Substitutions in a minibinder against the DUF1311 domain-containing protein of Luteibacter anthropi

Target sequence: MWCKSISAVLLFTTILNSSVALAKQSSADRPAEIGLRLSYQECINASGGVNPAMRDCMSVEFAFQDERLNAVYKKLMGTLVAEEKQLLRNEERSWIRHKDAACSAGDEPGQTDEVTAYDCVVIETARRAQELEHRIGK

Starting binder: MAIKKAKKLAKKLEKSPSSEIFKAFKKYVKYIKKNGSPKEIKELIKILKQLKKASVSPLLQFRLKQLIKAVEQ

Predicted structure:
């Protein structure tokens, strides 16, 4: 009498596709979502909260984000017909007015108010650049 | 009352890191730290930590880290 008793348990381990380049999941990931560079966060953290040092961090990041925005605006313009170009020019003028109002330092700003306003400008510039990049698609 | 106002201002700061909104927010944080019940202080720390995690602003994240340390003392 022959006994057959081999339960073949097929263990299929699916290989999870993990990106080795995954950024750490922390509050530091949020700035990168709008294209802020890690060097900006590192600069702010290294400043120890000293207002002139933070302003210098913001100046460097603003130069990058402003150039990014100008480049994507120019690229988007190049894809548009005349009527759409005029609408985009009007939209950008309206965005500038909105940014200036939202990021105002107030009437008699101190250094803390001024760096807060500057960070606001950096953030709004990065968000706007991302918004226009999404309009171009890939 | 003050906790409700701090929560409303935190939602505004998540959308836009306005200087005036941050100043108002910070005043409520200081008020609650000084005058709040233990339950209100615990809720304040929750609001601060949630805003820090949600913020896209490195400056706001840095400032919230300092505020959390101050409230927890």
């Amino acid at each position: 009498m022959w006994c057959k008793s081999i339960s073949a348990v097929l263990l299929f381990t699916t290989i999870l596709n993990s990106s080795v380049a995954l950024a750490k999941q922390s509050s530091a990931d949020r700035p990168a979502e709008i294209g802020l560079r890690l060097s900006y966060q590192e600069c702010i953290n290294a400043s120890g909260g000293v207002n002139p040092a933070m302003r210098d961090c913001m100046s460097v990041e603003f130069a990058f984000q402003d150039e990014r925005l100008n480049a994507v605006y120019k690229k988007l313009m190049g894809t548009l017909v005349a009527e759409e170009k005029q609408l985009l020019r009007n939209e950008e003028r309206s965005w500038i007015r909105h940014k200036d109002a939202a990021c105002s330092a107030g009437d008699e700003p101190g250094q803390t108010d001024e760096v807060t306003a500057y960070d606001c400008v950096v953030i709004e510039t990065a968000r706007r650049a991302q918004e226009l990049e999404h309009r171009i698609g890939k | 009352m003050a906790i409700k106002k701090a929560k409303k201002l935190a939602k505004k700061l998540e959308k836009s890191p306005s200087s005036e909104i941050f100043k108002a927010f910070k005043k409520y944080v200081k008020y609650i730290k000084k005058n709040g019940s233990p339950k209100e202080i615990k809720e304040l720390i929750k609001i601060l930590k949630q805003l820090k995690k949600a913020s896209v602003s490195p400056l706001l994240q840095f400032r919230l880290k300092q505020l959390i340390k101050a409230v927890e003392q």

Every structure here, and every gain, loss or lack of change in binding, is estimated by computation rather than measured.

What do L59F, Q61F and F62L do to the starting binder, the first parent? The mutant is predicted to bind about equally well. In a shifted pose, Phe59 keeps leucine's contacts and adds the target's Val115 and Thr116. Phe61 gives up glutamine's hydrogen bonds to target Ser27 and Gln41, and Leu62 only grazes Ile44. Gains and losses may cancel, and the parent stays.

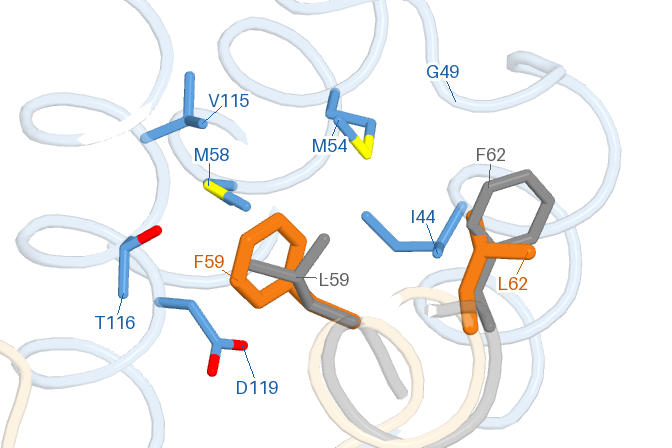
L59F and F62L near target Ile44, Met54, Met58 and Val115, with old side chains gray, new ones orange and target residues blue. Only one of the repeated predictions is pictured each time, with dashes for its possible hydrogen bonds; the discussion ignores those that don't recur across predictions.

How does the parent respond to S18N, S55A, F62L and R63K? The calculation disfavors this mutant. Phe62 lay across the target's Ile44, Asn45, Gly48 and Gly49, whereas leucine packs only against Ile44. Glycines leave backbone exposed, which a flat ring can cover well. Lys63 also loses arginine's hydrogen bond to target Thr116, and a new one from Asn18 to the Ala102 backbone evidently does not compensate.

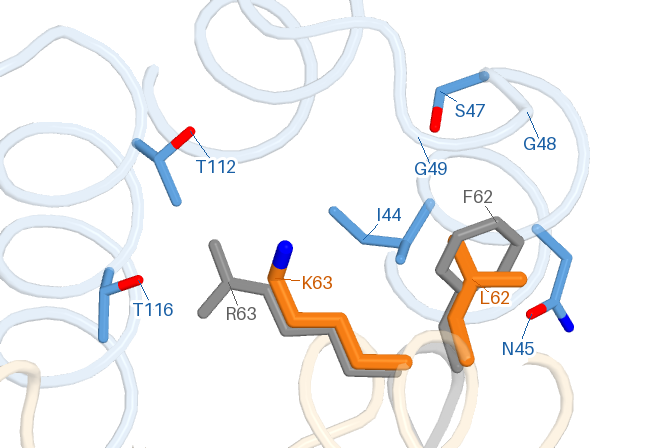
F62L and R63K beside target Ile44, Asn45, Gly48, Gly49 and Thr116.

What follows from S16A, K23M and L59E? Predicted binding is far worse. The mutant has no reliable pose, so only the parent's contacts offer clues. Leu59 rests against the target's Met54, Met58 and Asp119, where glutamate would put a negative charge beside greasy side chains and another acid. Methionine also cannot replace the salt bridge from Lys23 to target Asp113.

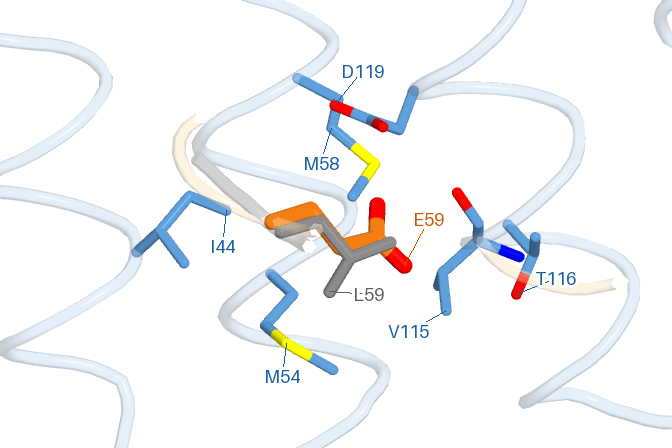
L59E laid onto the parent's pose, near target Met54, Met58 and Asp119.

How do S19P, E20K and L64A fare? The mutant is predicted to bind better and becomes the parent. Ser19, in the binder's second helix, hydrogen-bonded to target Asp113 and touched Thr116. Proline trades that bond for packing against Cys103, Ser104, Ala105, Thr116, Ala117 and Cys120, a patch of small residues suited to a compact nonpolar ring. Binder Ser18 also gains a hydrogen bond to the target's Ala102 backbone. Lys20 hardly reaches the target and Ala64 makes no lasting contact, so proline is the likeliest contributor, though it is not tested alone.

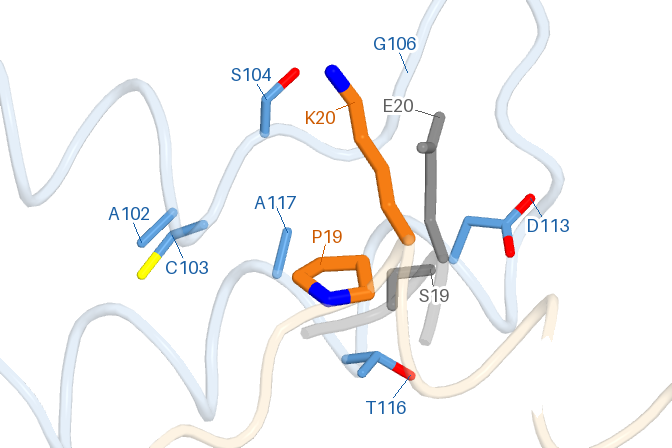
S19P and E20K near target Cys103, Ser104, Asp113, Thr116 and Ala117.

With those substitutions carried forward, what comes of S16N, S18A, A54Q and R63L? The calculation finds little difference, and the parent is kept. Ala18 loses the hydrogen bond to target Ala102, and Leu63 loses the one to Thr116, while binder Phe22 and Leu59 pick up packing on Thr116. Neither bond appears essential, perhaps because packing can stand in for it.

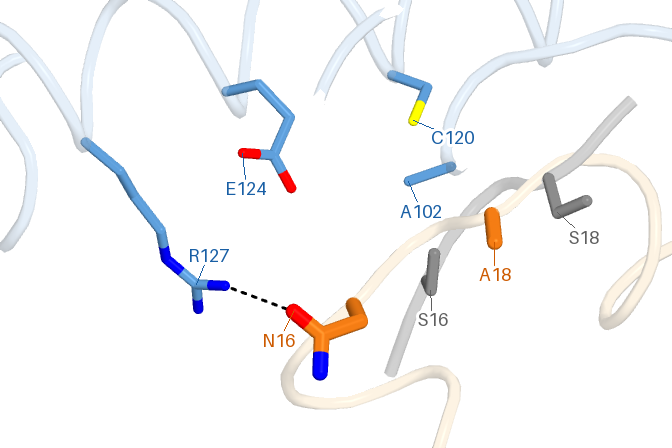
S18A and S16N near target Ala102, Cys120, Glu124 and Arg127.

What is the effect of P19G, K23G, S57N and Q61K? This mutant is strongly disfavored by the calculation. Glycine strips away nearly all of Pro19's packing and removes Lys23's salt bridge to target Asp113, and it may also loosen the helix. Lys61 merely brushes target Gln41. Asn57 keeps serine's contacts with Asp119 and Ile123, so the visible losses lie at the other positions.

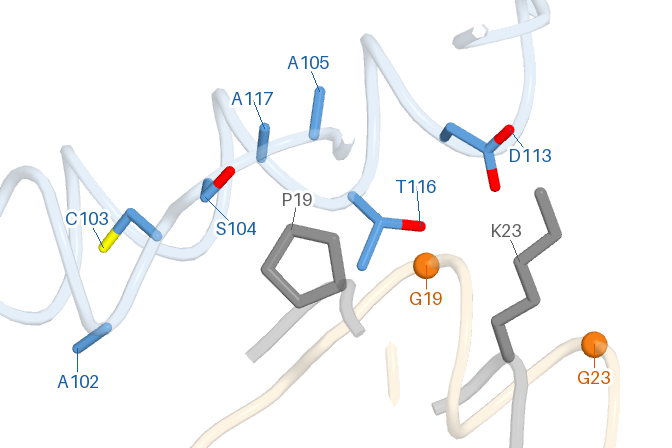
P19G and K23G near target Cys103, Ala105, Asp113, Thr116 and Ala117.

Where do K15R, K23E and Q61N lead? They give a mutant predicted to bind worse. Arg15 retains a backbone hydrogen bond to target Arg127, but Glu23 replaces the partner of target Asp113 with a like charge and loses contact. Asn61, a carbon shorter than glutamine, no longer bonds to the target's Gln41 or Ser27 backbone. Either loss could explain the decline.

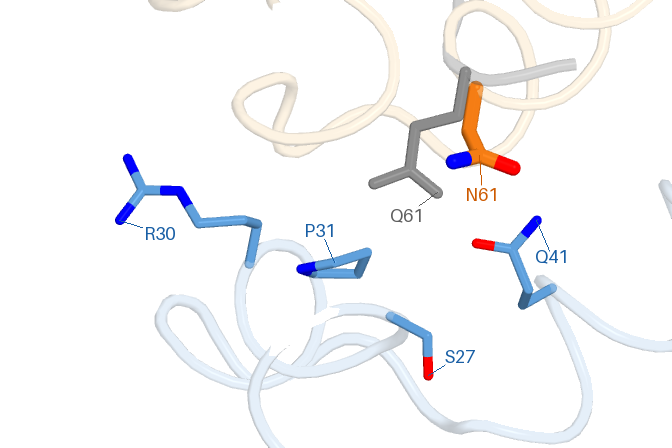
Q61N among target Ser27, Arg30, Pro31 and Gln41.

What happens with E14I, S55E and F62H? Binding is predicted to be much worse. Histidine, smaller and more polar than phenylalanine, abandons the target's Ile44 and Gly48 and scarcely meets Gly49. Neighboring binder Gln61 loses its packing too. Ile14 gains a backbone hydrogen bond to target Arg127 and Glu55 stays peripheral, leaving the lost nonpolar cover at 62 as a plausible cause.

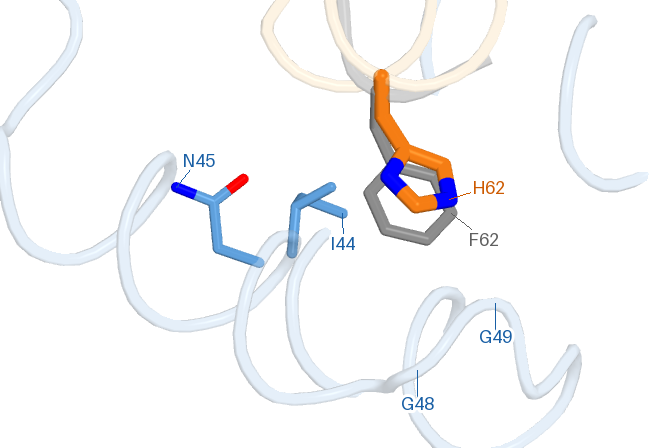
F62H beside target Ile44, Asn45, Gly48 and Gly49.

How does the calculation treat F22Y, A54G, V56I and R63P? It heavily disfavors them. Pro63 loses the hydrogen bond to target Thr116, but the earlier Leu63 mutant tolerated that. More likely, proline distorts the binder's fourth helix, which fits Gln61 losing its hold on target Ser27 and Pro31. Ile56 keeps valine's contact with target Ile34 but leaves Arg30, and Gly54 may add unhelpful flexibility.

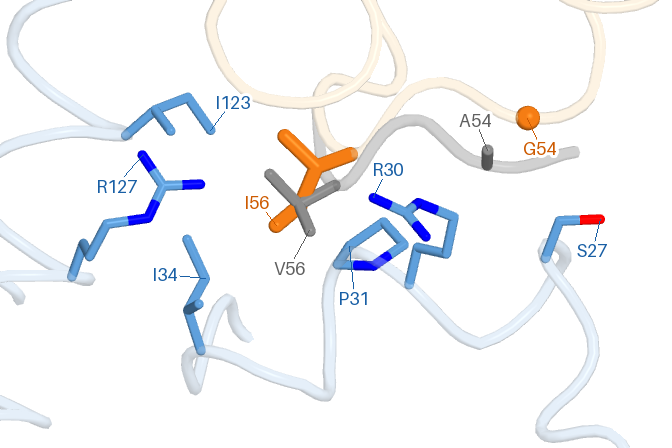
V56I and A54G near target Arg30, Pro31 and Ile34.

What about K15W, P19W and K20L? The mutant is predicted to bind far worse. Trp15 adds packing on target Arg30, and Trp19 hydrogen-bonds to Asp113. Yet the bulky Trp19 misses Cys103, Ala117 and Cys120, which proline reached, and binder Lys23 loses its salt bridge to Asp113. Close fit seems to matter more than size at 19.

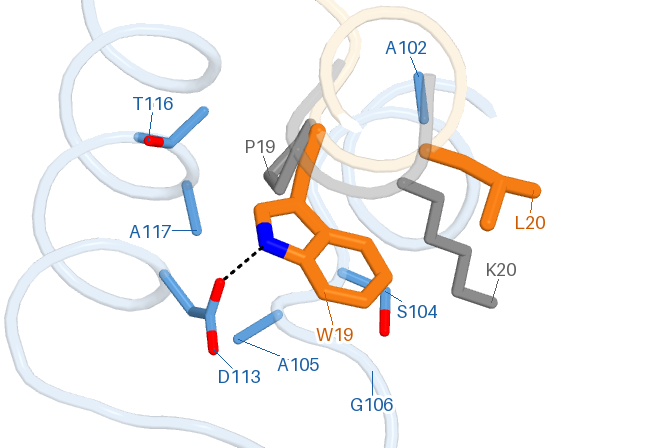
P19W and K20L near target Ser104, Ala105, Asp113, Thr116 and Ala117.

What results from A54K, E72K and Q73K? Predicted binding is essentially unchanged, so the parent stands. Binder residue 54 hydrogen-bonds to target Arg30 through its backbone, which lysine supplies just as alanine does. Positions 72 and 73, at the binder's C-terminus, have no stable contact before or after, so their added positive charge has no evident partner.

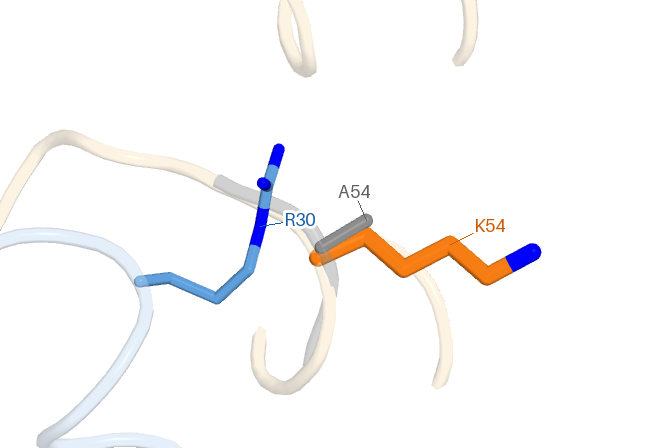
A54K beside target Arg30.

How do A54W, L59Y and Q61Y compare with the parent? The calculation rates them about level, and they are not adopted. Tyr59 keeps leucine's packing and adds a hydrogen bond to target Thr116, while Trp54 leans on Arg30. Against this, Tyr61 forfeits glutamine's hydrogen bonds and binder Phe62 slips off target Ile44. As in the first mutant, a ring at 59 may offset losses nearby.

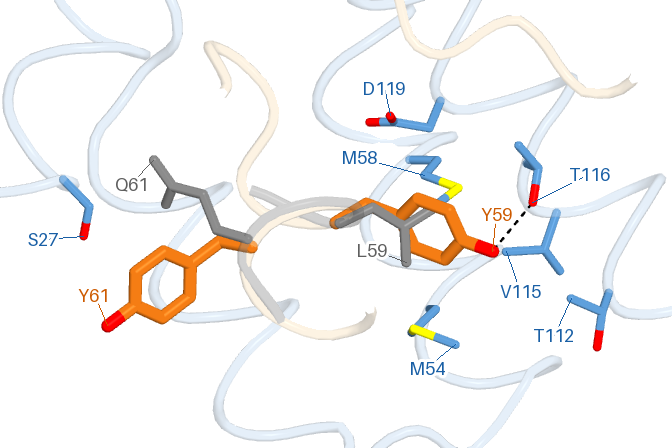
L59Y and Q61Y near target Ser27, Met54, Met58, Val115 and Thr116.

What do F22T, S57V, L59H and R63V bring? Predicted binding falls sharply. Val57 still touches target Ile123 but lacks the hydroxyl that bonded to Asp119. His59 bonds to Asp119 instead, while losing Val115 and setting a polar ring against the target's methionines. Val63 makes no lasting contact and is a poor helix former. Any of these could outweigh Thr22's new packing on target Thr116.

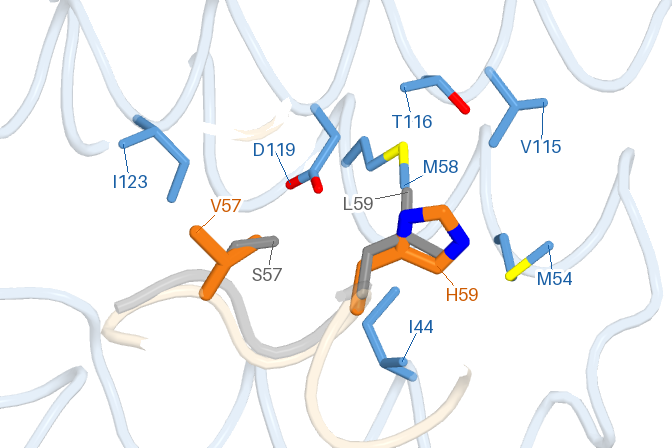
L59H and S57V near target Met54, Met58, Val115, Asp119 and Ile123.

What is the outcome of P19K, K23R, L59F and R63E? The mutant is predicted to bind much worse. Arg23 preserves the salt bridge, and Phe59 packs as it did in the first mutant, which points toward the other substitutions. Lys19 bonds to the target's Ala105 backbone but loses proline's contacts with Cys103, Ala117 and Cys120. Glu63 drops the bond to Thr116 and brings negative charge toward a helix bearing Asp113 and Asp119.

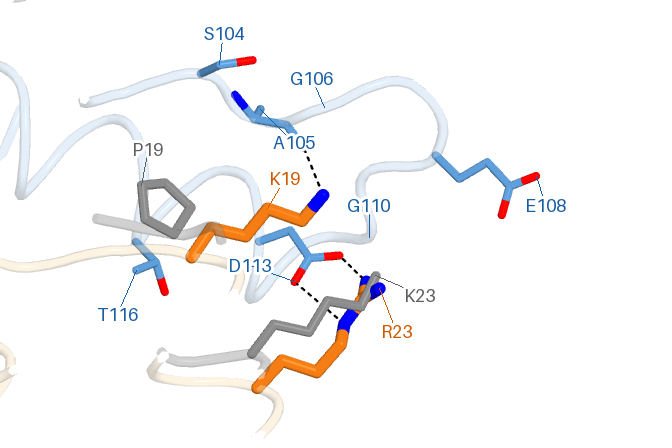
P19K and K23R near target Ala105, Asp113 and Thr116.

How does a mutant with P19G, S57N, P58N and R63Q perform? It is strongly disfavored, and no dependable pose emerges. In the parent, Pro58 begins the fourth helix and nestles against the target's Pro31, Tyr40, Gln41 and Ile44. Asparagine is more polar and flexible, and Gly19 removes the other interface proline as well. Losing both rings could explain the result, though the shares cannot be separated.

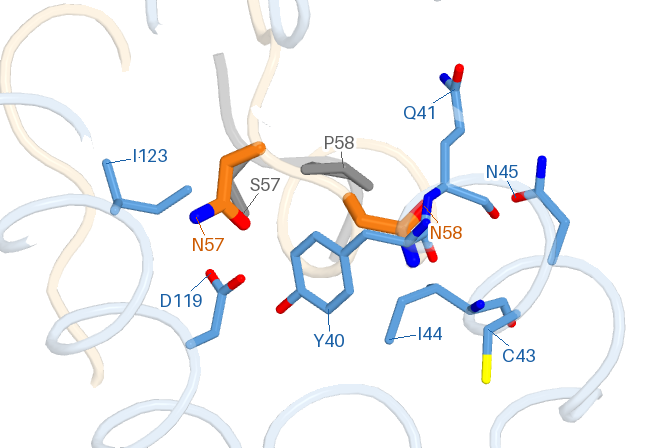
P58N and S57N laid onto the parent's pose, near target Tyr40, Gln41, Ile44 and Asp119.

What do S16N, P19S, K20E and Q61A produce? The mutant is predicted to bind worse. Restoring Ser19 and Glu20 recovers the hydrogen bond to target Asp113 but surrenders most of proline's packing. Ala61 is too short to keep glutamine's contacts, and binder Val56 comes away from target Arg30 and Ile34. Asn16's new bond to target Arg127 is apparently not enough.

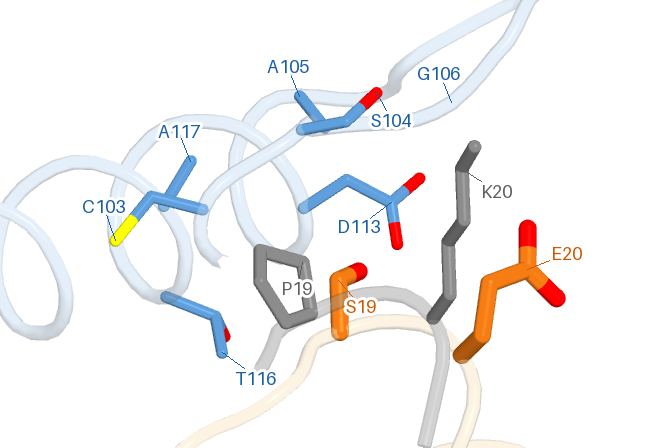
P19S and K20E near target Cys103, Ala105, Asp113, Thr116 and Ala117.

What happens with P17A, K42E, A54F and V56Q? The calculation favors this mutant, which becomes the parent. Ala17 keeps proline's packing on target Cys120 and Ile123, and Phe54 keeps the backbone bond to Arg30. Gln56 holds target Ile34 but leaves Arg30, and residue 42 remains without steady contact. With no new contacts, the interface does not explain the gain.

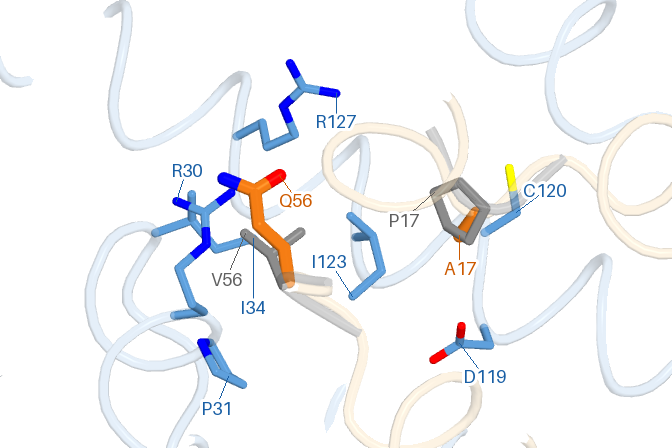
V56Q and P17A near target Arg30, Ile34, Cys120 and Ile123.

This mutant is the best design overall and is predicted to bind far better than the start, with a confidently modelled interface. It carries P17A, S19P, E20K, K42E, A54F, V56Q and L64A.

Final binder: MAIKKAKKLAKKLEKSASPKIFKAFKKYVKYIKKNGSPKEIEELIKILKQLKKFSQSPLLQFRAKQLIKAVEQ

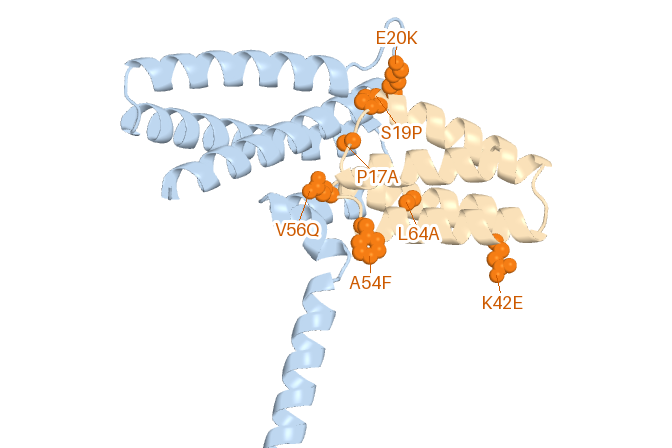
The final complex, with the target pale blue, the binder pale orange and side chains that differ from the start as orange spheres.

What, then, does this target want? Around the binder's second helix, the predictions favor compact proline at 19 against target Cys103, Ala117 and Cys120, and a positive side chain at 23 for Asp113. Around the fourth helix, they favor Ser57 bonding to target Asp119, Pro58 against Tyr40 and Ile44, leucine or possibly phenylalanine or tyrosine at 59 against Met54 and Met58, and Phe62 over Ile44, Gly48 and Gly49. Gln61 and Arg63 supply hydrogen bonds, although some mutants lose these at no net predicted cost. Binder positions 15 and 54 bond through the backbone and keep doing so with varied side chains.

The predictions disfavor mutants with glycine or long, bulky residues at 19, no positive charge at 23, glutamate or histidine at 59, histidine at 62, or proline, valine or glutamate at 63. Because substitutions always come in groups, each of these preferences is an inference about the individual position.